Biochemist: The target is the pEK499-p136 HEPN domain-containing protein from the Terrabacteria group.

Target sequence: MEYDEIFQRDFIARTLEIVEQYEKYVMKCVSENQQFEVTLLINCLLGLLVLPKEHCYRSIPNKPIKELEEWGLSPDFIQDWGSEDHHTLPKFVKKLRNAVAHTSLCLHGDGVQITSLEFKDKDGFCAVVPFDNLKTFVTKLAQSVKPPPKNMRDFR

Starting nanobody, numbered sequentially along its chain: QLQLQESGPGLVKPSETLSLTCTVSGGSISVALYAWGWIRQPPGKGLEWIGDIFGFGITFYNPSLENRVTISVDTSKNQFSLKLSSVTAADTAVYYCARKGGFSLFSPNADVRGQGTLVTVSS

Structural biologist: All structures and binding effects here come from computation rather than measurement.

Biochemist: What does the binder's Gly101 to Leu do in the first round?

Structural biologist: It is superior by the score and becomes the current lead. This CDR3 glycine only grazes the target's Thr39, whereas leucine rests against the helical residues Gln35, Phe36 and Thr39, probably covering exposed surface. The binder's Phe103 also gains a backbone hydrogen bond to Gln35.

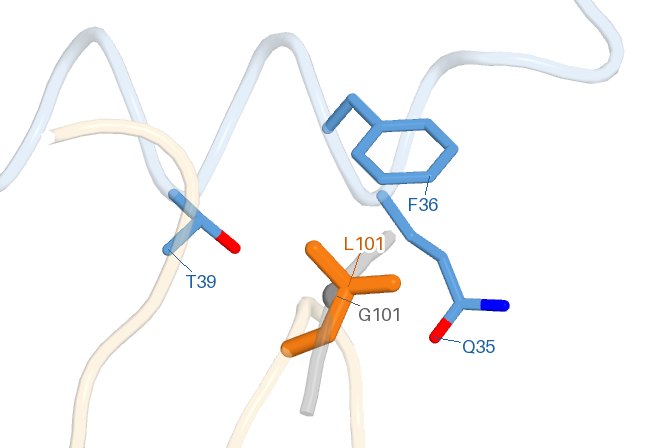
Gly101 to Leu, with the old residue gray, the new one orange, and target Gln35, Phe36 and Thr39 blue. Dashes in these pictures mark polar contacts in a single prediction; only those that persist from model to model count as bonds in the text.

Biochemist: And Phe60 to Leu, in CDR2?

Structural biologist: By the score, it is far inferior. Phe60 lies against the target's Leu46, Thr103 and Leu105, and the variant has no reliable predicted placement. Leucine is hydrophobic too, so the ring's size or shape may matter.

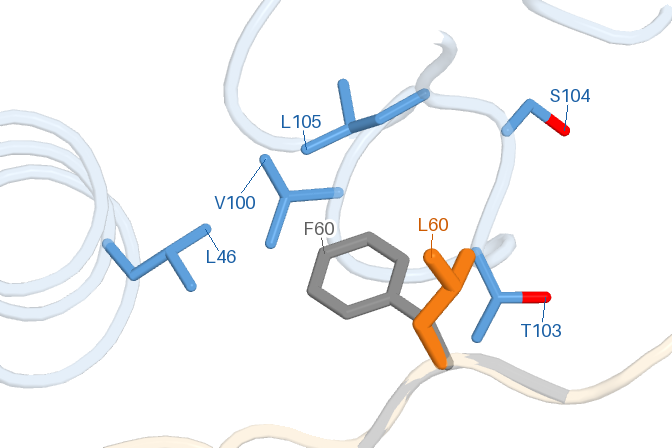
Phe60 to Leu, overlaid on the earlier pose beside target Leu46, Thr103 and Leu105.

Biochemist: What about Ala32 to Phe with Leu33 to Tyr, in CDR1?

Structural biologist: The pair is superior by the score, and both join the current lead. Position 32 keeps its backbone hydrogen bond to the target's Asn43 and now packs against Ile18 and Asn43. Tyr33 retains leucine's contact with target Phe36 but not Leu40, and the binder's Glu66 gains a hydrogen bond to target Thr103. Extra buried surface may help, though neither mutation can be credited alone.

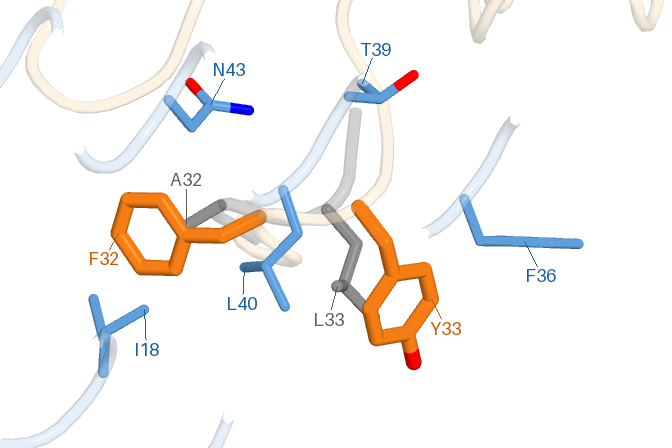
Ala32 to Phe and Leu33 to Tyr, with target Ile18, Phe36, Leu40 and Asn43.

Biochemist: How do Ile58 to Leu and Leu101 to Lys fare together?

Structural biologist: They are far inferior by the score. In the current lead, Ile58 meets the target's Leu46 and Val50, and Leu101 covers Gln35, Phe36 and Thr39. The variant cannot be placed confidently. Burying lysine's charge could be costly, but so could reshaping position 58.

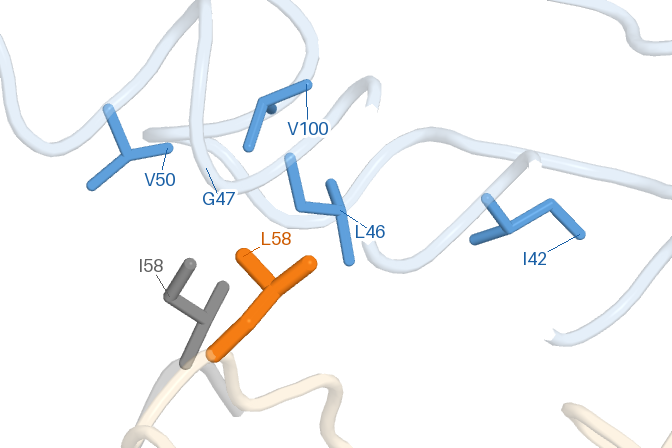
Ile58 to Leu, superimposed on the earlier pose near target Leu46 and Val50.

Biochemist: What happens with Gly55 to Ser and Gly102 to Phe?

Structural biologist: This round is also far inferior by the score. The backbones of Gly55 and Gly102 hydrogen bond to the target's Asn43 and Thr39, respectively. With no dependable model of the new complex, I cannot separate the two effects here.

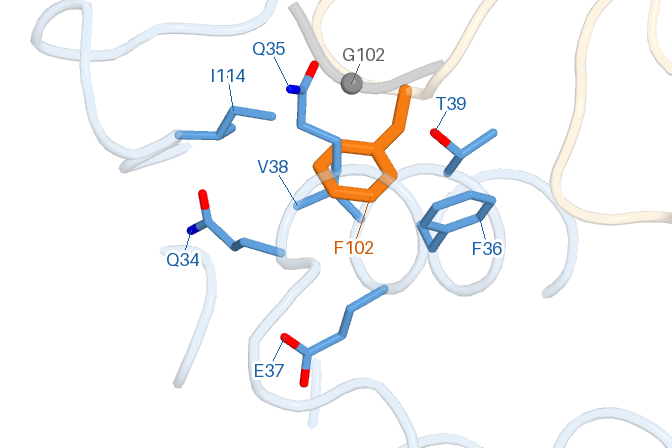
Gly102 to Phe, set onto the earlier pose near target Gln35, Val38 and Thr39.

Biochemist: And Gly102 to Phe alone?

Structural biologist: It is far inferior by the score, so this mutation suffices for a large drop. Where glycine holds its backbone against the target's Thr39, the variant's position is uncertain. Perhaps a ring has no room, or CDR3 needs a bend that glycine makes easily.

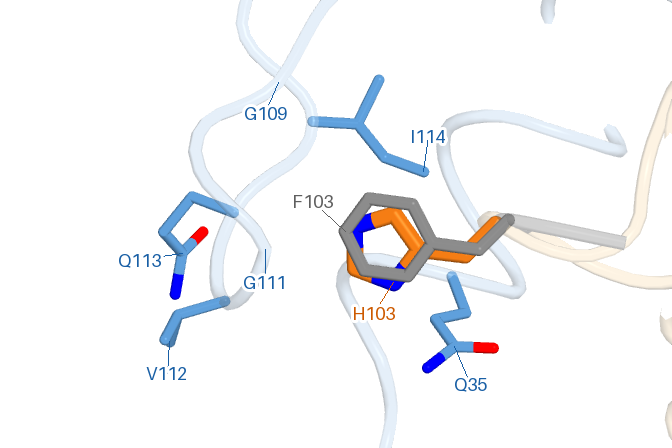
Phe103 to His.

Correction-free ordering matters here, so the conversation is given in full below.

Biochemist: What does Phe103 to His give?

Structural biologist: A design inferior by the score; in the order of rounds, this one comes just before Gly102 to Phe alone. Histidine keeps the target's Gln113 and Ile114 but loses Gly109, Val112 and the backbone hydrogen bond to Gln35. Contacts shift elsewhere too, and the binder's Glu66 loses its bond to Thr103. The smaller, more polar ring probably suits this patch less well.

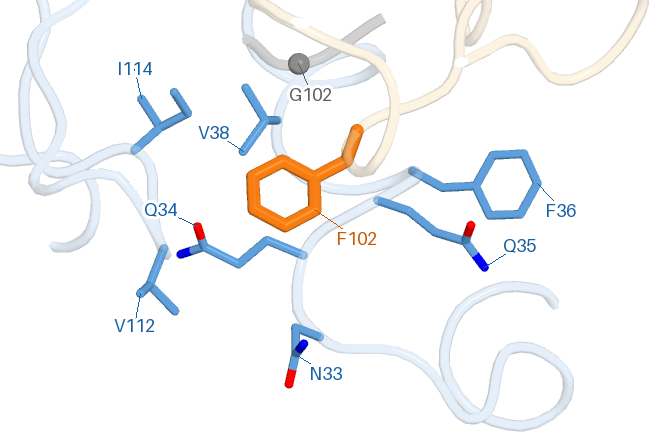
Gly102 to Phe alone, with target Gln35, Val38, Val112 and Ile114.

Biochemist: How about Thr59 to Glu with Gly102 to Tyr?

Structural biologist: By the score, that is far inferior. Thr59 only brushes the target's Thr103, while Gly102 bonds to Thr39, and the variant has no trustworthy pose. Another ring at 102 is the likelier cause, though the glutamate may contribute.

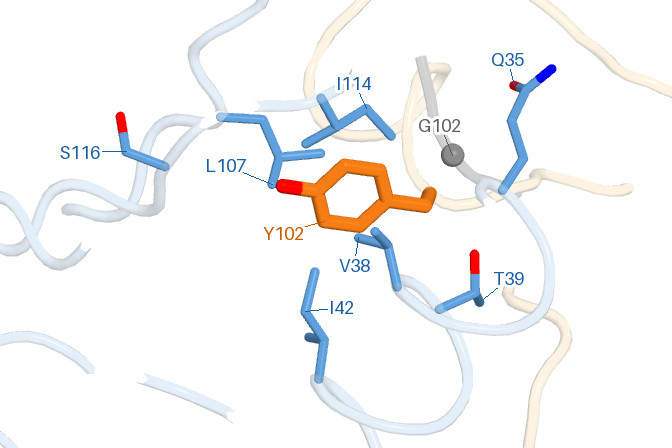
Gly102 to Tyr, overlaid on the earlier pose near target Val38, Thr39 and Ile42.

Biochemist: And Phe60 to Ile?

Structural biologist: It comes out far inferior by the score. Phenylalanine reaches the target's Leu46, Val100, Thr103 and Leu105, while isoleucine keeps only Thr103. The binder's Ile58 also leaves Val50, and Glu66 and Phe103 lose their hydrogen bonds, suggesting that the ring helps seat the wider interface.

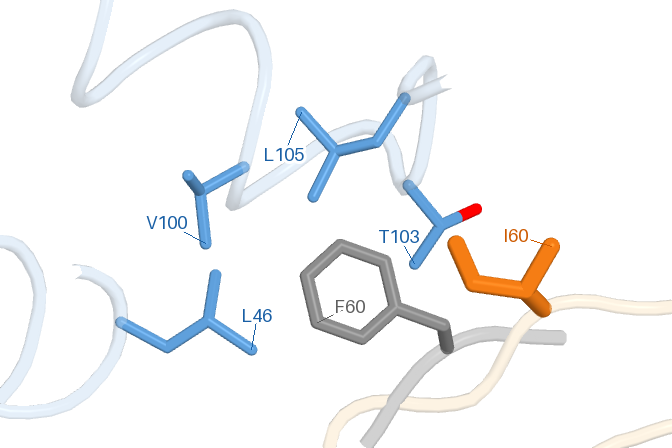
Phe60 to Ile, with target Leu46, Val100, Thr103 and Leu105.

Biochemist: What about Phe60 to Leu with Phe106 to Asp?

Structural biologist: The combination is far inferior by the score. It removes the Phe60 ring along with a CDR3 ring lying on the target's Leu105 and Leu107, and no convincing complex emerges. Aspartate seems ill suited to those leucines, but Leu60 already causes a large drop alone.

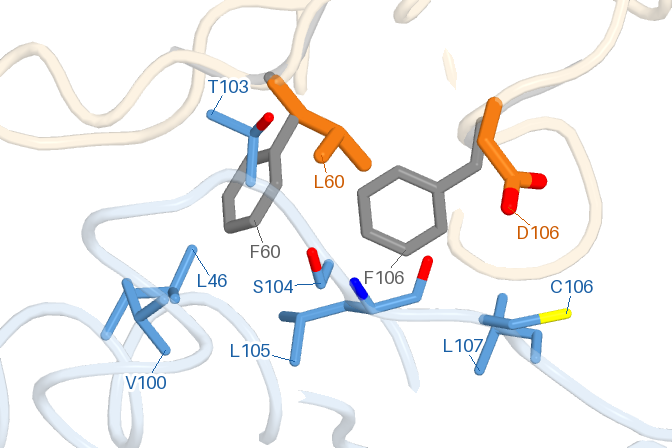
Phe60 to Leu and Phe106 to Asp, placed on the earlier pose beside target Leu46, Leu105 and Leu107.

Biochemist: What does the binder's Leu105 to Phe do?

Structural biologist: It is inferior by the score. The ring keeps leucine's contacts with the target's Thr39 and Leu107 and adds Ile42, while the binder's Glu66 loses its bond to Thr103. The local contacts do not explain the decline.

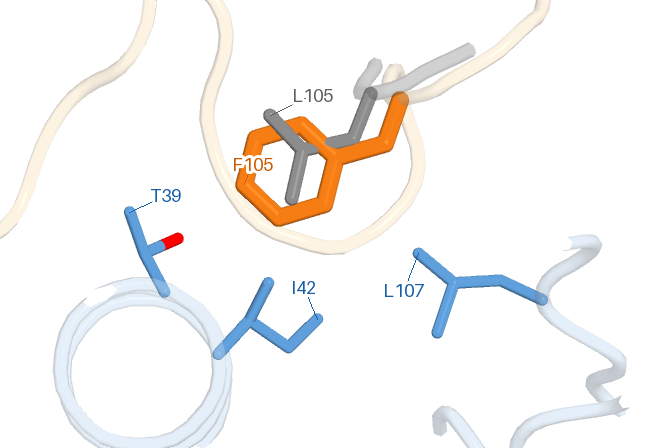
Binder Leu105 to Phe, with target Thr39, Ile42 and Leu107.

Biochemist: And Val31 to Ser with Gly55 to Phe?

Structural biologist: This pair is superior by the score, and both enter the current lead. Val31 has no consistent contact, and Gly55 makes a backbone hydrogen bond to the target's Asn43; both replacements merely skim Asn43. Their neighbors gain, however: Phe32 adds target Leu40 and Cys44, and Phe56 adds Asn43, although binder Leu105 leaves Thr39. The benefit may be indirect, and I cannot assign it to either mutation.

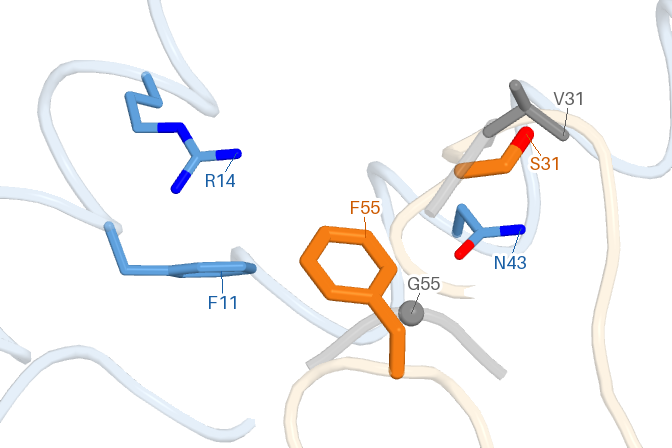
Val31 to Ser and Gly55 to Phe, with target Phe11, Arg14 and Asn43.

Biochemist: How do Phe32 to Ile and Phe56 to Lys compare?

Structural biologist: They are far inferior by the score. Both rings touch the target's Phe11 and Asn43, with Phe32 extending to Ile18, Leu40 and Cys44, and Phe56 to Leu46, Gly47 and Leu51. The variant's placement is unreliable. This largely nonpolar helical surface may disfavor the lost bulk, the charge, or both.

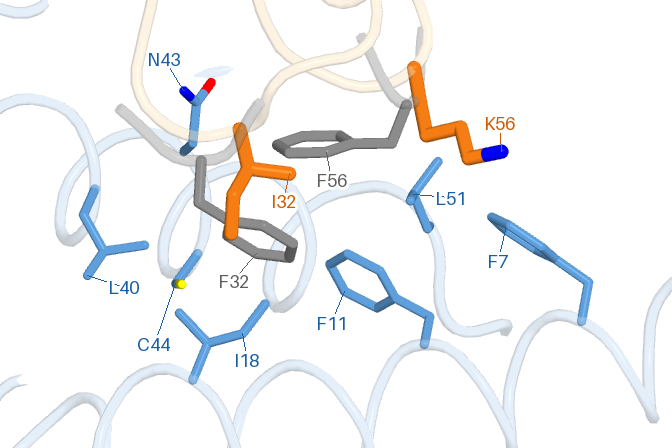
Phe32 to Ile and Phe56 to Lys, with target Phe11, Ile18, Asn43 and Leu51.

Biochemist: What about Phe56 to Tyr with Leu105 to Val?

Structural biologist: By the score, the result is inferior. Tyr56 preserves the ring's contacts and adds hydrogen bonds to the target's Asn43, including its backbone. The shorter Val105 scarcely reaches target Leu107, and the binder's Leu101 loses Thr39. Lost packing may outweigh the new bonds, or burying the hydroxyl may itself carry a cost.

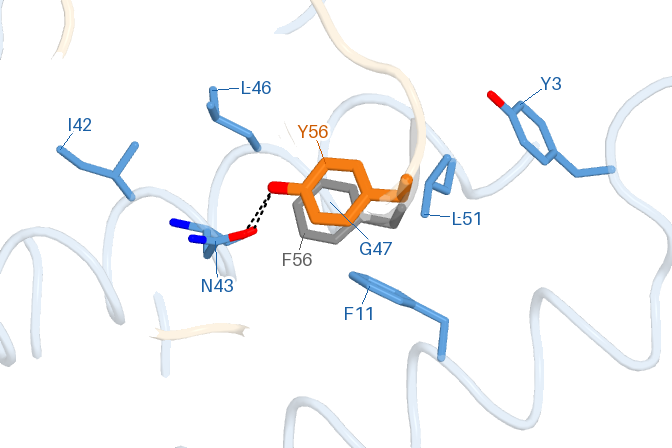
Phe56 to Tyr, with target Phe11, Asn43, Leu46 and Leu51.

Biochemist: And Phe54 to Tyr with Phe60 to Met?

Structural biologist: That round is far inferior by the score. Phe54 sits against the target's Ile42, Asn43 and Leu46, sharing Leu46 with Phe60, and the variant finds no clear binding position. This fits the other replacements of Phe60, but Tyr54 could contribute too.

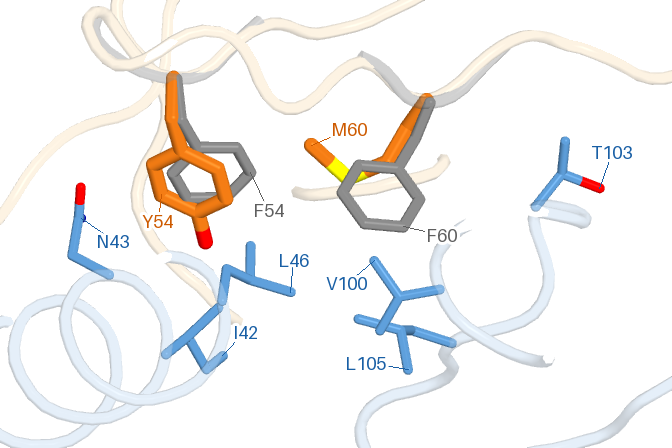
Phe54 to Tyr and Phe60 to Met, overlaid on the earlier pose near target Ile42, Leu46 and Thr103.

Biochemist: What does Gly102 to Glu give?

Structural biologist: A variant far inferior by the score. Its pose is too uncertain to say whether the backbone bond to the target's Thr39 survives. A flexible acid fares poorly just as the rings do, which suggests a need for glycine's small size or backbone freedom.

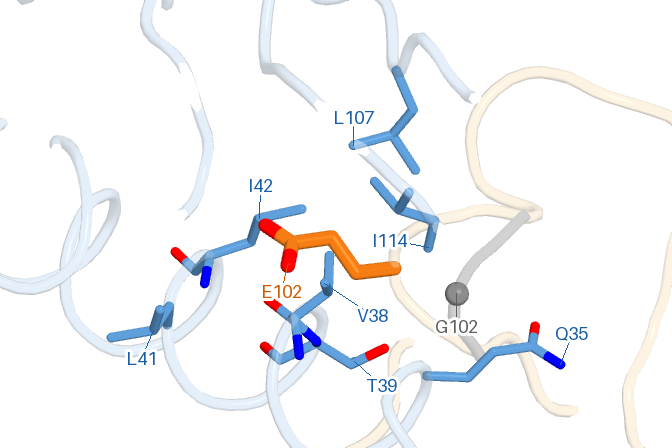
Gly102 to Glu, superimposed on the earlier pose near target Val38, Thr39 and Ile42.

Biochemist: Which design ranks highest overall?

Structural biologist: The one carrying Val31 to Ser, Ala32 to Phe, Leu33 to Tyr, Gly55 to Phe and Gly101 to Leu. It is far superior to the start by the score, with a confidently predicted interface.

Its sequence: QLQLQESGPGLVKPSETLSLTCTVSGGSISSFYYAWGWIRQPPGKGLEWIGDIFFFGITFYNPSLENRVTISVDTSKNQFSLKLSSVTAADTAVYYCARKLGFSLFSPNADVRGQGTLVTVSS

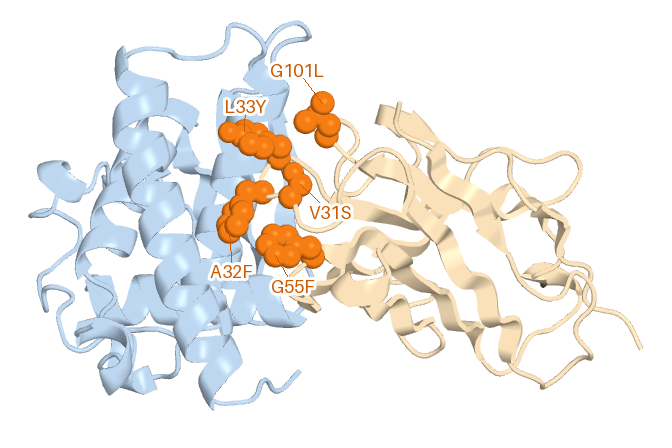
The whole final complex, with the target pale blue, the binder pale orange and side chains that differ from the start as orange spheres.

Biochemist: So what does this target want from a binder?

Structural biologist: The predictions favor aromatic and hydrophobic cover over its helices. That means binder Phe32 and Phe56 around target Phe11 and Asn43, Phe54 and Phe60 around Leu46, and Tyr33 and Leu101 against Phe36. In CDR3, Phe103 covers the target's Gln113 and Ile114, while Leu105 and Phe106 meet its strand leucines. Backbone hydrogen bonds tie binder positions 32 and 34 to Asn43, 102 to Thr39, and 103 to Gln35.

Single mutations give the clearest preferences: phenylalanine at 60 and 103, leucine at 101 and 105, and glycine at 102. The predictions disfavor aliphatic replacements at 60 and bulky or charged ones at 102. Charges on the hydrophobic patches also look unfavorable, although that evidence comes only from paired mutations.